# Substitutions in a nanobody against a Sphingomonas TonB domain protein

The target is a TonB C-terminal domain-containing protein from Sphingomonas.

Target sequence: MDWTTLPDLPYRTAPQMTPAMHDWARGQVRARKCRARRLVDGRPAVRVEVAVLVHSEDGVRATIPRAIGCPSIEQYAAGLVAGFSRNNLTQRTAAPGAAWYRATVTFAWRQ

Starting nanobody, numbered sequentially rather than by an antibody scheme: QVQLQESGGGLVQAGGSLRLSCAASGNSVSDYIMGWYRQAPGKEREFVAAIFFGDRTMYADSVKGRFTISRDNAKNTVYLQMNSLKPEDTAVYYCASIDRDYWGQGTQVTVSS

Predicted complex (target, then binder):
């Protein structure tokens, strides 16, 4: 999968990250299941890209997280993206058939 | 919009079981990613369990194999079955719609030795 060429998933309404989602990821990092990076503002963060297969008639068929060495966060991010995209794409695809898109989930919290 | 009300908390001996319920009014629980969080005195709120669309579930490591999240769409209710309870499970347990940031008021679970 060439992640750099995937178009962004076209959400009808941009999803909003909630405190509960960030708190979950913080718990994974505190349990040493993942290493966070630091944002410019100093907050710890984990960024997960998710490939989304969208079929013109069926909608979302698959979500596949990019491997970042954090299996639990990867699976959680894939589950979130499946939920964010449910009945929430501007159109299923521009062309007949199926196409791959990229969705990005960024978890960030205060220390 | 949804309102969430937890019930089923109480005092139980270690090794015992409780079933928490989260009754929703308004929208269907099937429209949300639902979860359970808990907060012990003097500690930060922590994730316990989540149920996603397609009934995919995730659990905190500390509860895997002991707790089960489920939902009954006909009753518009999310459950947390808690088995093999430990004193460390003592906390206020909150039901939440994780994707919409709706929260219940919490129900106390106390596990004695």
């Amino acid at each position: 999968m060439d992640w750099t060429t995937l178009p962004d998933l076209p959400y009808r309404t941009a999803p909003q990250m909630t405190p509960a989602m960030h708190d979950w990821a913080r718990g994974q990092v505190r349990a040493r299941k993942c290493r966070a990076r630091r944002l410019v503002d100093g907050r710890p963060a984990v960024r997960v890209e998710v490939a989304v297969l969208v079929h013109s008639e069926d909608g979302v068929r698959a979500t596949i997280p990019r491997a970042i060495g954090c299996p639990s966060i990867e699976q959680y991010a894939a589950g979130l993206v499946a939920g964010f995209s449910r009945n929430n794409l501007t159109q299923r695809t521009a062309a007949p058939g199926a196409a791959w898109y990229r969705a990005t989930v960024t978890f960030a919290w205060r220390q | 919009q949804v309102q969430l009300q937890e019930s089923g908390g109480g005092l139980v001996q270690a090794g015992g079981s409780l079933r928490l319920s989260c009754a929703a009014s308004g929208n269907s629980v099937s429209d949300y990613i639902m979860g359970w969080y808990r907060q012990a005195p003097g500690k930060e709120r922590e994730f316990v369990a989540a149920i996603f669309f397609g009934d995919r579930t995730m659990y905190a490591d500390s509860v895997k194999g002991r707790f089960t999240i489920s939902r009954d769409n006909a009753k518009n209710t999310v459950y947390l079955q808690m088995n093999s309870l430990k004193p460390e499970d003592t906390a206020v347990y909150y039901c939440a719609s994780i994707d919409r940031d709706y929260w219940g008021q919490g129900t106390q679970v106390t596990v004695s030795s």

Every structure and binding outcome here is a computational prediction, not a measurement.

## F52M and R100S

In the starting nanobody, our first baseline, F52 in the CDR2 loop rests against the target's Y76, G79 and L80, while R100 in CDR3 only grazes target T18. With F52M and R100S, predicted binding comes out far weaker than for the baseline.

The mutant cannot be placed reliably on the target, and neither substitution is kept. Losing the aromatic ring is a plausible cause, but the two changes cannot be separated here.

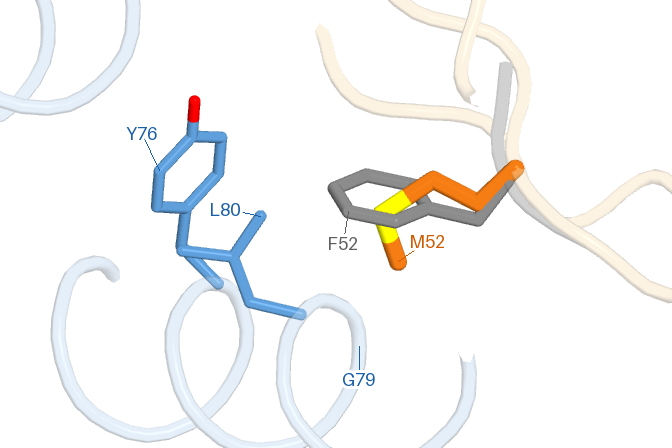
F52M with the mutant overlaid on the baseline pose, showing the old side chain in gray, the new one in orange and target Y76, G79 and L80 in blue. Each close-up shows one of several predicted models, with close polar atoms joined by dashes; a bond that most other predictions lack is treated as absent in the text.

## F52I

This mutant changes only F52, trading the ring that lies on target Y76, G79 and L80 for a branched aliphatic side chain. Against the baseline, F52I likely loses on predicted binding, and by a wide margin.

No trustworthy pose emerges, and F52 stays. Isoleucine is also hydrophobic, so greasiness alone seems insufficient. A helical glycine such as target G79 leaves a shallow hollow that may suit a flat ring.

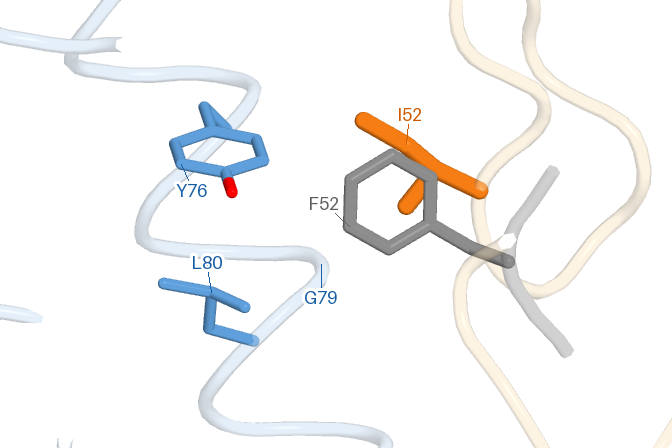
F52I beside target Y76, G79 and L80.

## F53L

The next CDR2 residue, F53, leans on target G83 and R86. My guess from the prediction is that F53L weakens binding.

The leucine mutant has no dependable pose, so there are no new contacts to explain the loss. The baseline is unchanged.

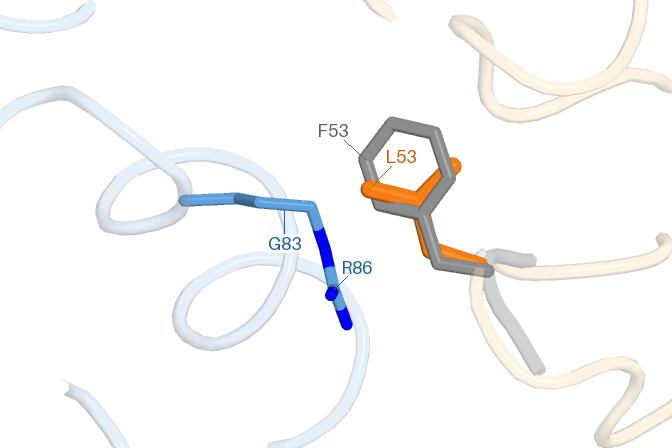
F53L beside target G83 and R86.

## I33V and F52V

The nanobody's I33, in CDR1, touches target L80, which F52 also contacts along with Y76 and G79. Introduced into the baseline, I33V and F52V produce a large loss in predicted binding.

The binding mode becomes uncertain, and both are dropped. Shrinking two side chains may leave target L80 poorly covered, though the share due to each is unknown.

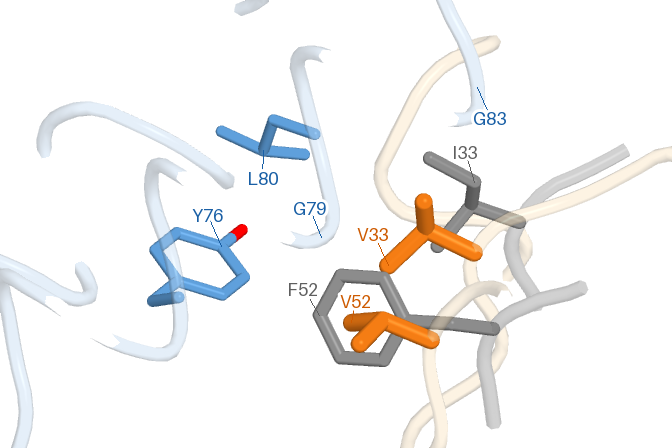
I33V and F52V with target Y76, G79, L80 and G83.

## R56N

R56 in CDR2 makes only glancing contact with target T63, Q75, A78 and G79. With R56N, computed binding comes out weaker than for the baseline.

This mutant also lacks a reliable pose, so R56 remains. Asparagine is shorter and neutral, which suggests that arginine's reach or charge matters more than its light contacts imply.

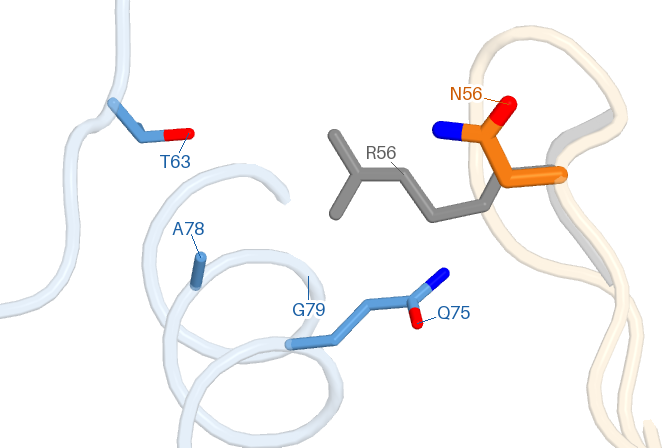
R56N near target T63, Q75, A78 and G79.

## I33F and F52T

Here a ring replaces the nanobody's I33, next to target L80, while small, polar threonine replaces the ring over Y76, G79 and L80. Against the baseline, the I33F and F52T pair is predicted to lose heavily on binding.

No convincing complex forms in the model, and neither change carries forward. A ring at position 33 apparently cannot stand in for one at 52, at least in this pairing.

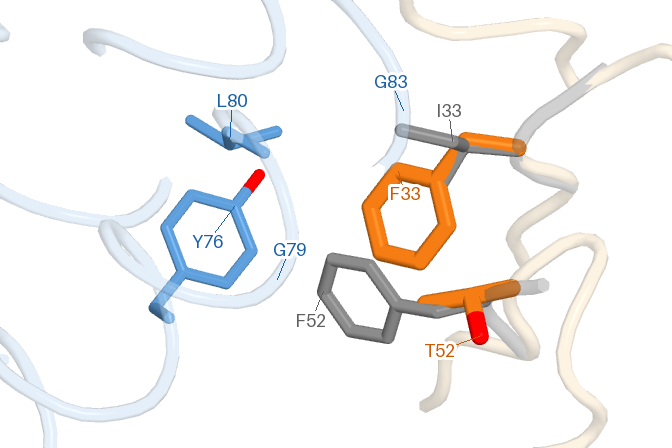
I33F and F52T overlaid on the baseline pose, with target Y76, G79, L80 and G83.

## F52G

Glycine removes the whole side chain that F52 lays across target Y76, G79 and L80. Going by the prediction, my guess is that F52G greatly weakens binding.

The nanobody's placement is again unresolved, and F52 is retained. The result fits the idea that this patch needs a broad nonpolar surface against it.

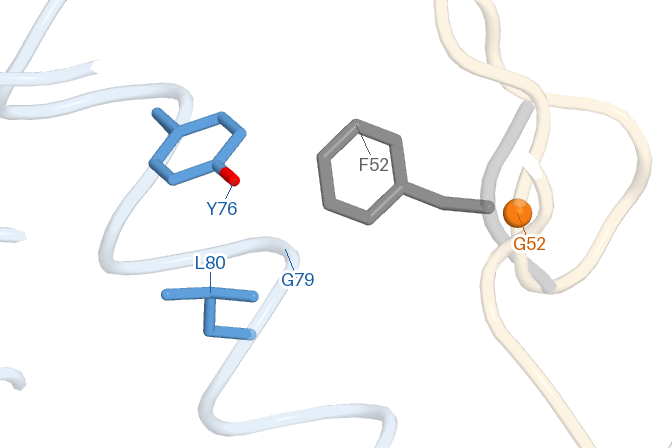
F52G overlaid on the baseline pose, with target Y76, G79 and L80.

## F53G

The same truncation one residue along removes the ring that meets target G83 and R86. Introduced into the baseline, F53G produces a large gain in predicted binding, and this mutant becomes the new baseline.

G53 has no lasting contact of its own, but other residues gain some. The nanobody's I33 now reaches target G83, and its R56 hydrogen bonds to target T63 and the backbone of A78. In the framework, E44 loses its salt bridge to target R26, and R45 loses its bridge to target D23.

The benefit therefore looks indirect. Glycine's small size and backbone freedom may let CDR2 settle in a way that neither phenylalanine nor leucine allows in this loop.

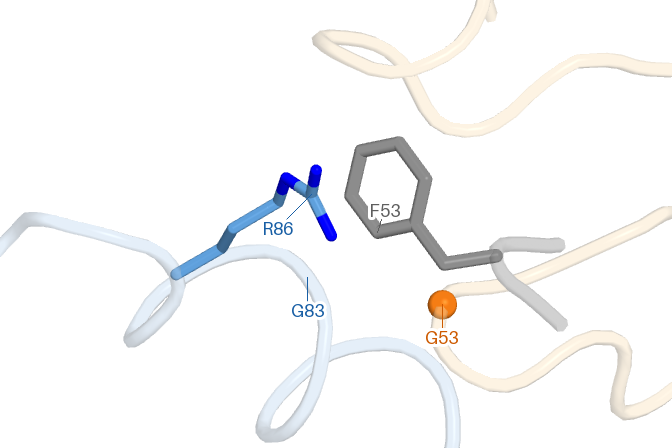
F53G beside target G83 and R86.

## S30E

S30 in CDR1 makes a backbone hydrogen bond to target R86. With S30E, modelled binding comes out stronger than for the baseline, so E30 joins G53 in the design.

Glutamate preserves the hydrogen bond, lies against R86 and forms a salt bridge with it. The likely reason for the gain is that it offers this positive residue both the length and the negative charge that serine lacks.

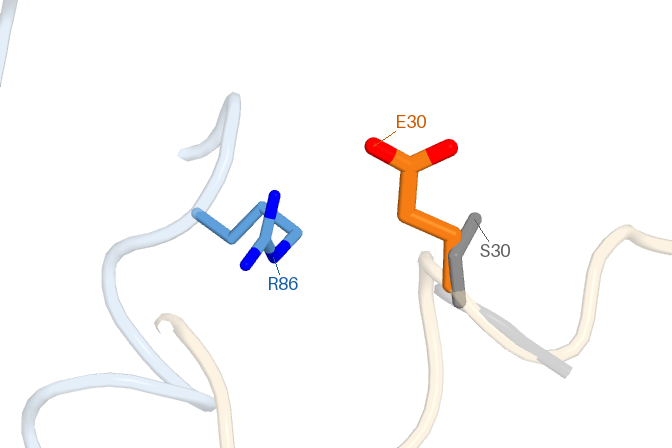
S30E beside target R86.

## G53F and R100K

The baseline's G53 just brushes target G83, as its R100 does target T18. Against the baseline, the combination of G53F and R100K likely loses a great deal of predicted binding, and it is set aside.

The restored ring sits on target G83 and R86, while K100 is as peripheral as arginine was. The nanobody loses E30's salt bridge to R86, I33's contact with G83 and R56's hydrogen bond to T63, although R56 gains one to the backbone of target Q75. These changes cluster around the ring, but this mutant alone cannot clear the lysine.

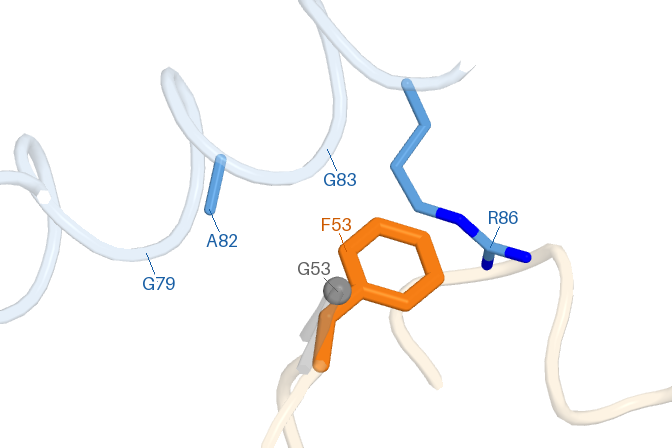
G53F with target G79, A82, G83 and R86.

## G53F

Now G53, with its faint contact to target G83, is the only residue changed. My reading of the prediction is that G53F sharply weakens binding, so glycine stays.

F53 presses against target A82, G83 and R86. Once more the nanobody's R56 finds the backbone of target Q75, and E30 loses its salt bridge to R86. The ring is thus enough to cause a large predicted loss without R100K, perhaps because in this loop it gets in the way of the charge pair.

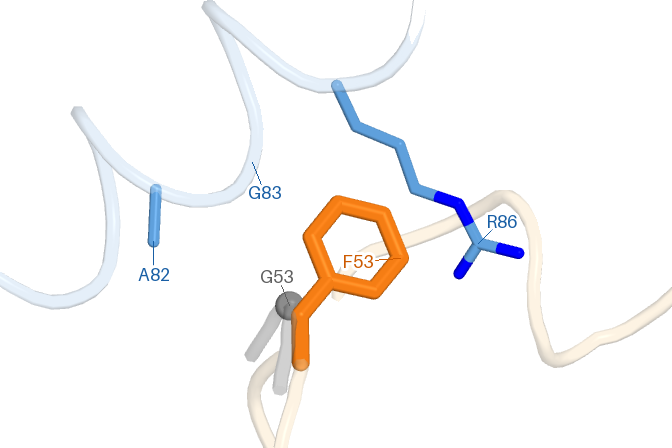
G53F with target A82, G83 and R86.

## R56N with E30 and G53 in place

In the current baseline, R56 hydrogen bonds to target T63 and rests on A78. Introduced here, R56N produces a large loss in computed binding and is discarded.

N56 holds no consistent contact with the target, and the salt bridge from E30 to target R86 disappears too. Asparagine is probably too short to span the gap. The penalty is larger than in the starting design, which fits arginine having more to do here.

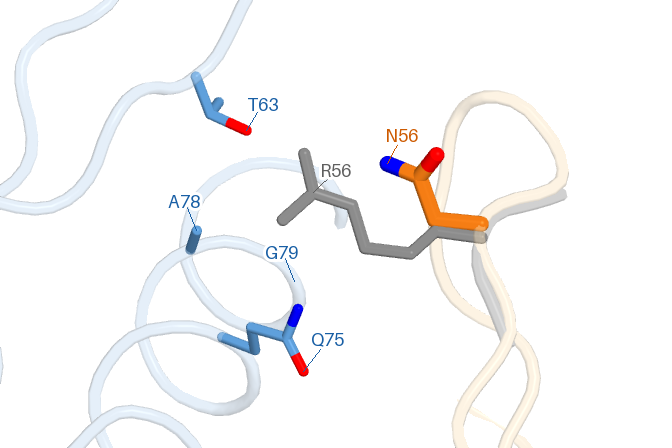
R56N near target T63, Q75, A78 and G79.

## G53F and G54P

Two adjacent CDR2 glycines change together: G53, which skims target G83, and G54, which has no persistent contact. With G53F and G54P, predicted binding comes out stronger than for the baseline, and both carry forward alongside E30.

F53 lies against target R86, and this time E30 keeps its salt bridge. R56 gains a hydrogen bond to target Q75. In exchange, the nanobody gives up E30's backbone hydrogen bond to R86, I33's contact with G83 and R56's packing against A78.

P54 makes no stable contact, yet it is the only difference from the G53F single mutant. Proline restricts the backbone, so it may shape the loop such that the ring and the glutamate can share R86.

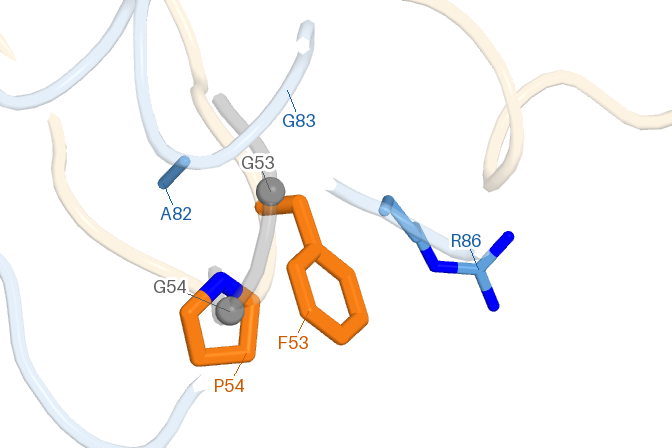
G53F and G54P with target A82, G83 and R86.

## F52H

F52 still covers target Y76, G79 and L80, and histidine offers a smaller, more polar ring. Against the baseline, F52H is expected to lose badly on binding.

The model yields no reliable pose, and phenylalanine is kept. Flatness alone seems no more sufficient than hydrophobicity alone, so the patch probably needs both.

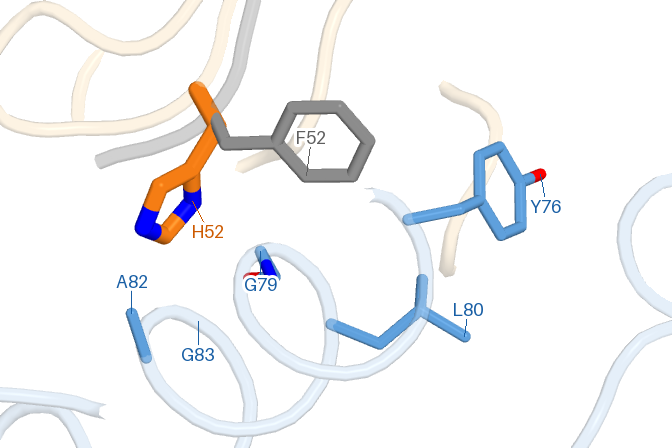
F52H overlaid on the baseline pose, with target Y76, G79, L80, A82 and G83.

## D99E

D99 in CDR3 sits at the edge of contact with target T18 and M21. From the prediction, my guess is that D99E weakens binding, so aspartate stays.

Glutamate carries the same charge on a longer side chain and touches the same residues just as lightly. The contacts do not explain this loss.

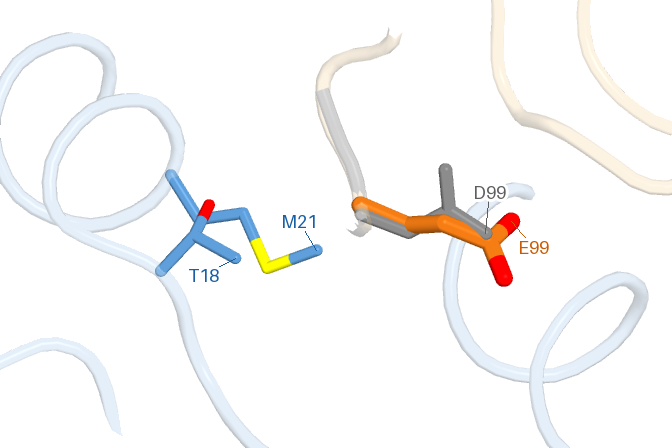
D99E near target T18 and M21.

## F52L and I98H

This mutant alters F52, over target Y76, G79 and L80, and I98 in CDR3, which contacts target M21 and makes a backbone hydrogen bond to T18. Introduced into the baseline, F52L and I98H produce a steep loss in predicted binding, and neither is kept.

The nanobody shifts on the target, and neither new residue finds a steady partner. E30 loses its packing and salt bridge with target R86, and neighbouring D31 loses its own bridge to that arginine. Disturbing two hydrophobic contacts at once may unseat the binder, but neither substitution can be singled out.

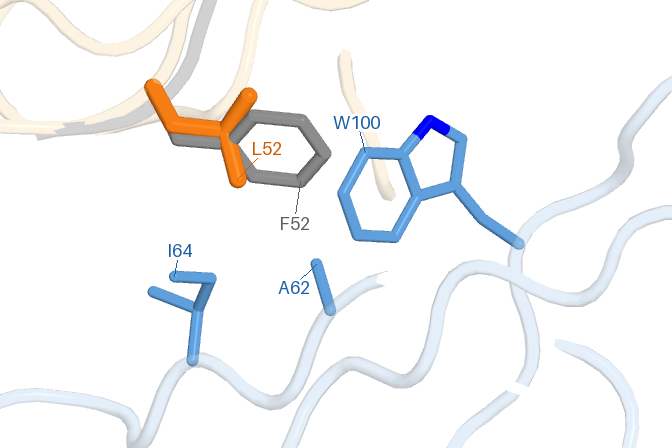
F52L with the baseline nanobody overlaid on the mutant's pose, showing target A62, I64 and W100.

## The final design: S30E and G54P

The best design comes from the G53F and G54P mutant and is predicted, with a confidently modelled interface, to bind far better than the start. Since position 53 returns to phenylalanine, it differs from the starting nanobody only by S30E and G54P.

Final sequence: QVQLQESGGGLVQAGGSLRLSCAASGNSVEDYIMGWYRQAPGKEREFVAAIFFPDRTMYADSVKGRFTISRDNAKNTVYLQMNSLKPEDTAVYYCASIDRDYWGQGTQVTVSS

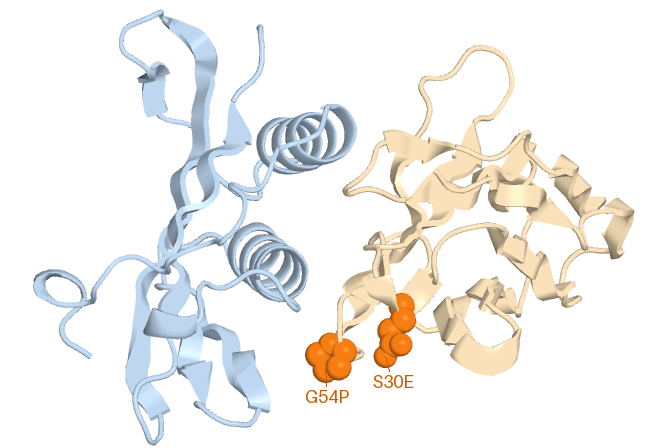
The final complex, with the target in pale blue, the nanobody in pale orange and the changed side chains, E30 and P54, as orange spheres.

## What this target wants from a binder

The predictions favor phenylalanine at binder position 52, over the target helix at Y76, G79 and L80, with I33 alongside. They also favor a long, hydrogen-bonding arginine at 56. Target R86 is best served by acidic residues in CDR1, where E30 joins D31.

Positions 53 and 54 are best chosen together. With glycine at 54, the predictions prefer glycine at 53 to phenylalanine or leucine, but phenylalanine followed by proline does better still.

The rest of the modelled interface is less tested. The binder's hydrophobic F47 and M58 meet target W24, with M58 also reaching S72, Q75 and Y76. Its acidic E44 and D61 pair with target R30 and K33, respectively. In CDR3, I98 engages target T18 and M21, and D101 rests on T18.

The predictions argue against replacing F52 with an aliphatic, small or polar residue, shortening R56 to asparagine, lengthening D99 to glutamate, or placing a bulky residue at 53 without the proline beside it.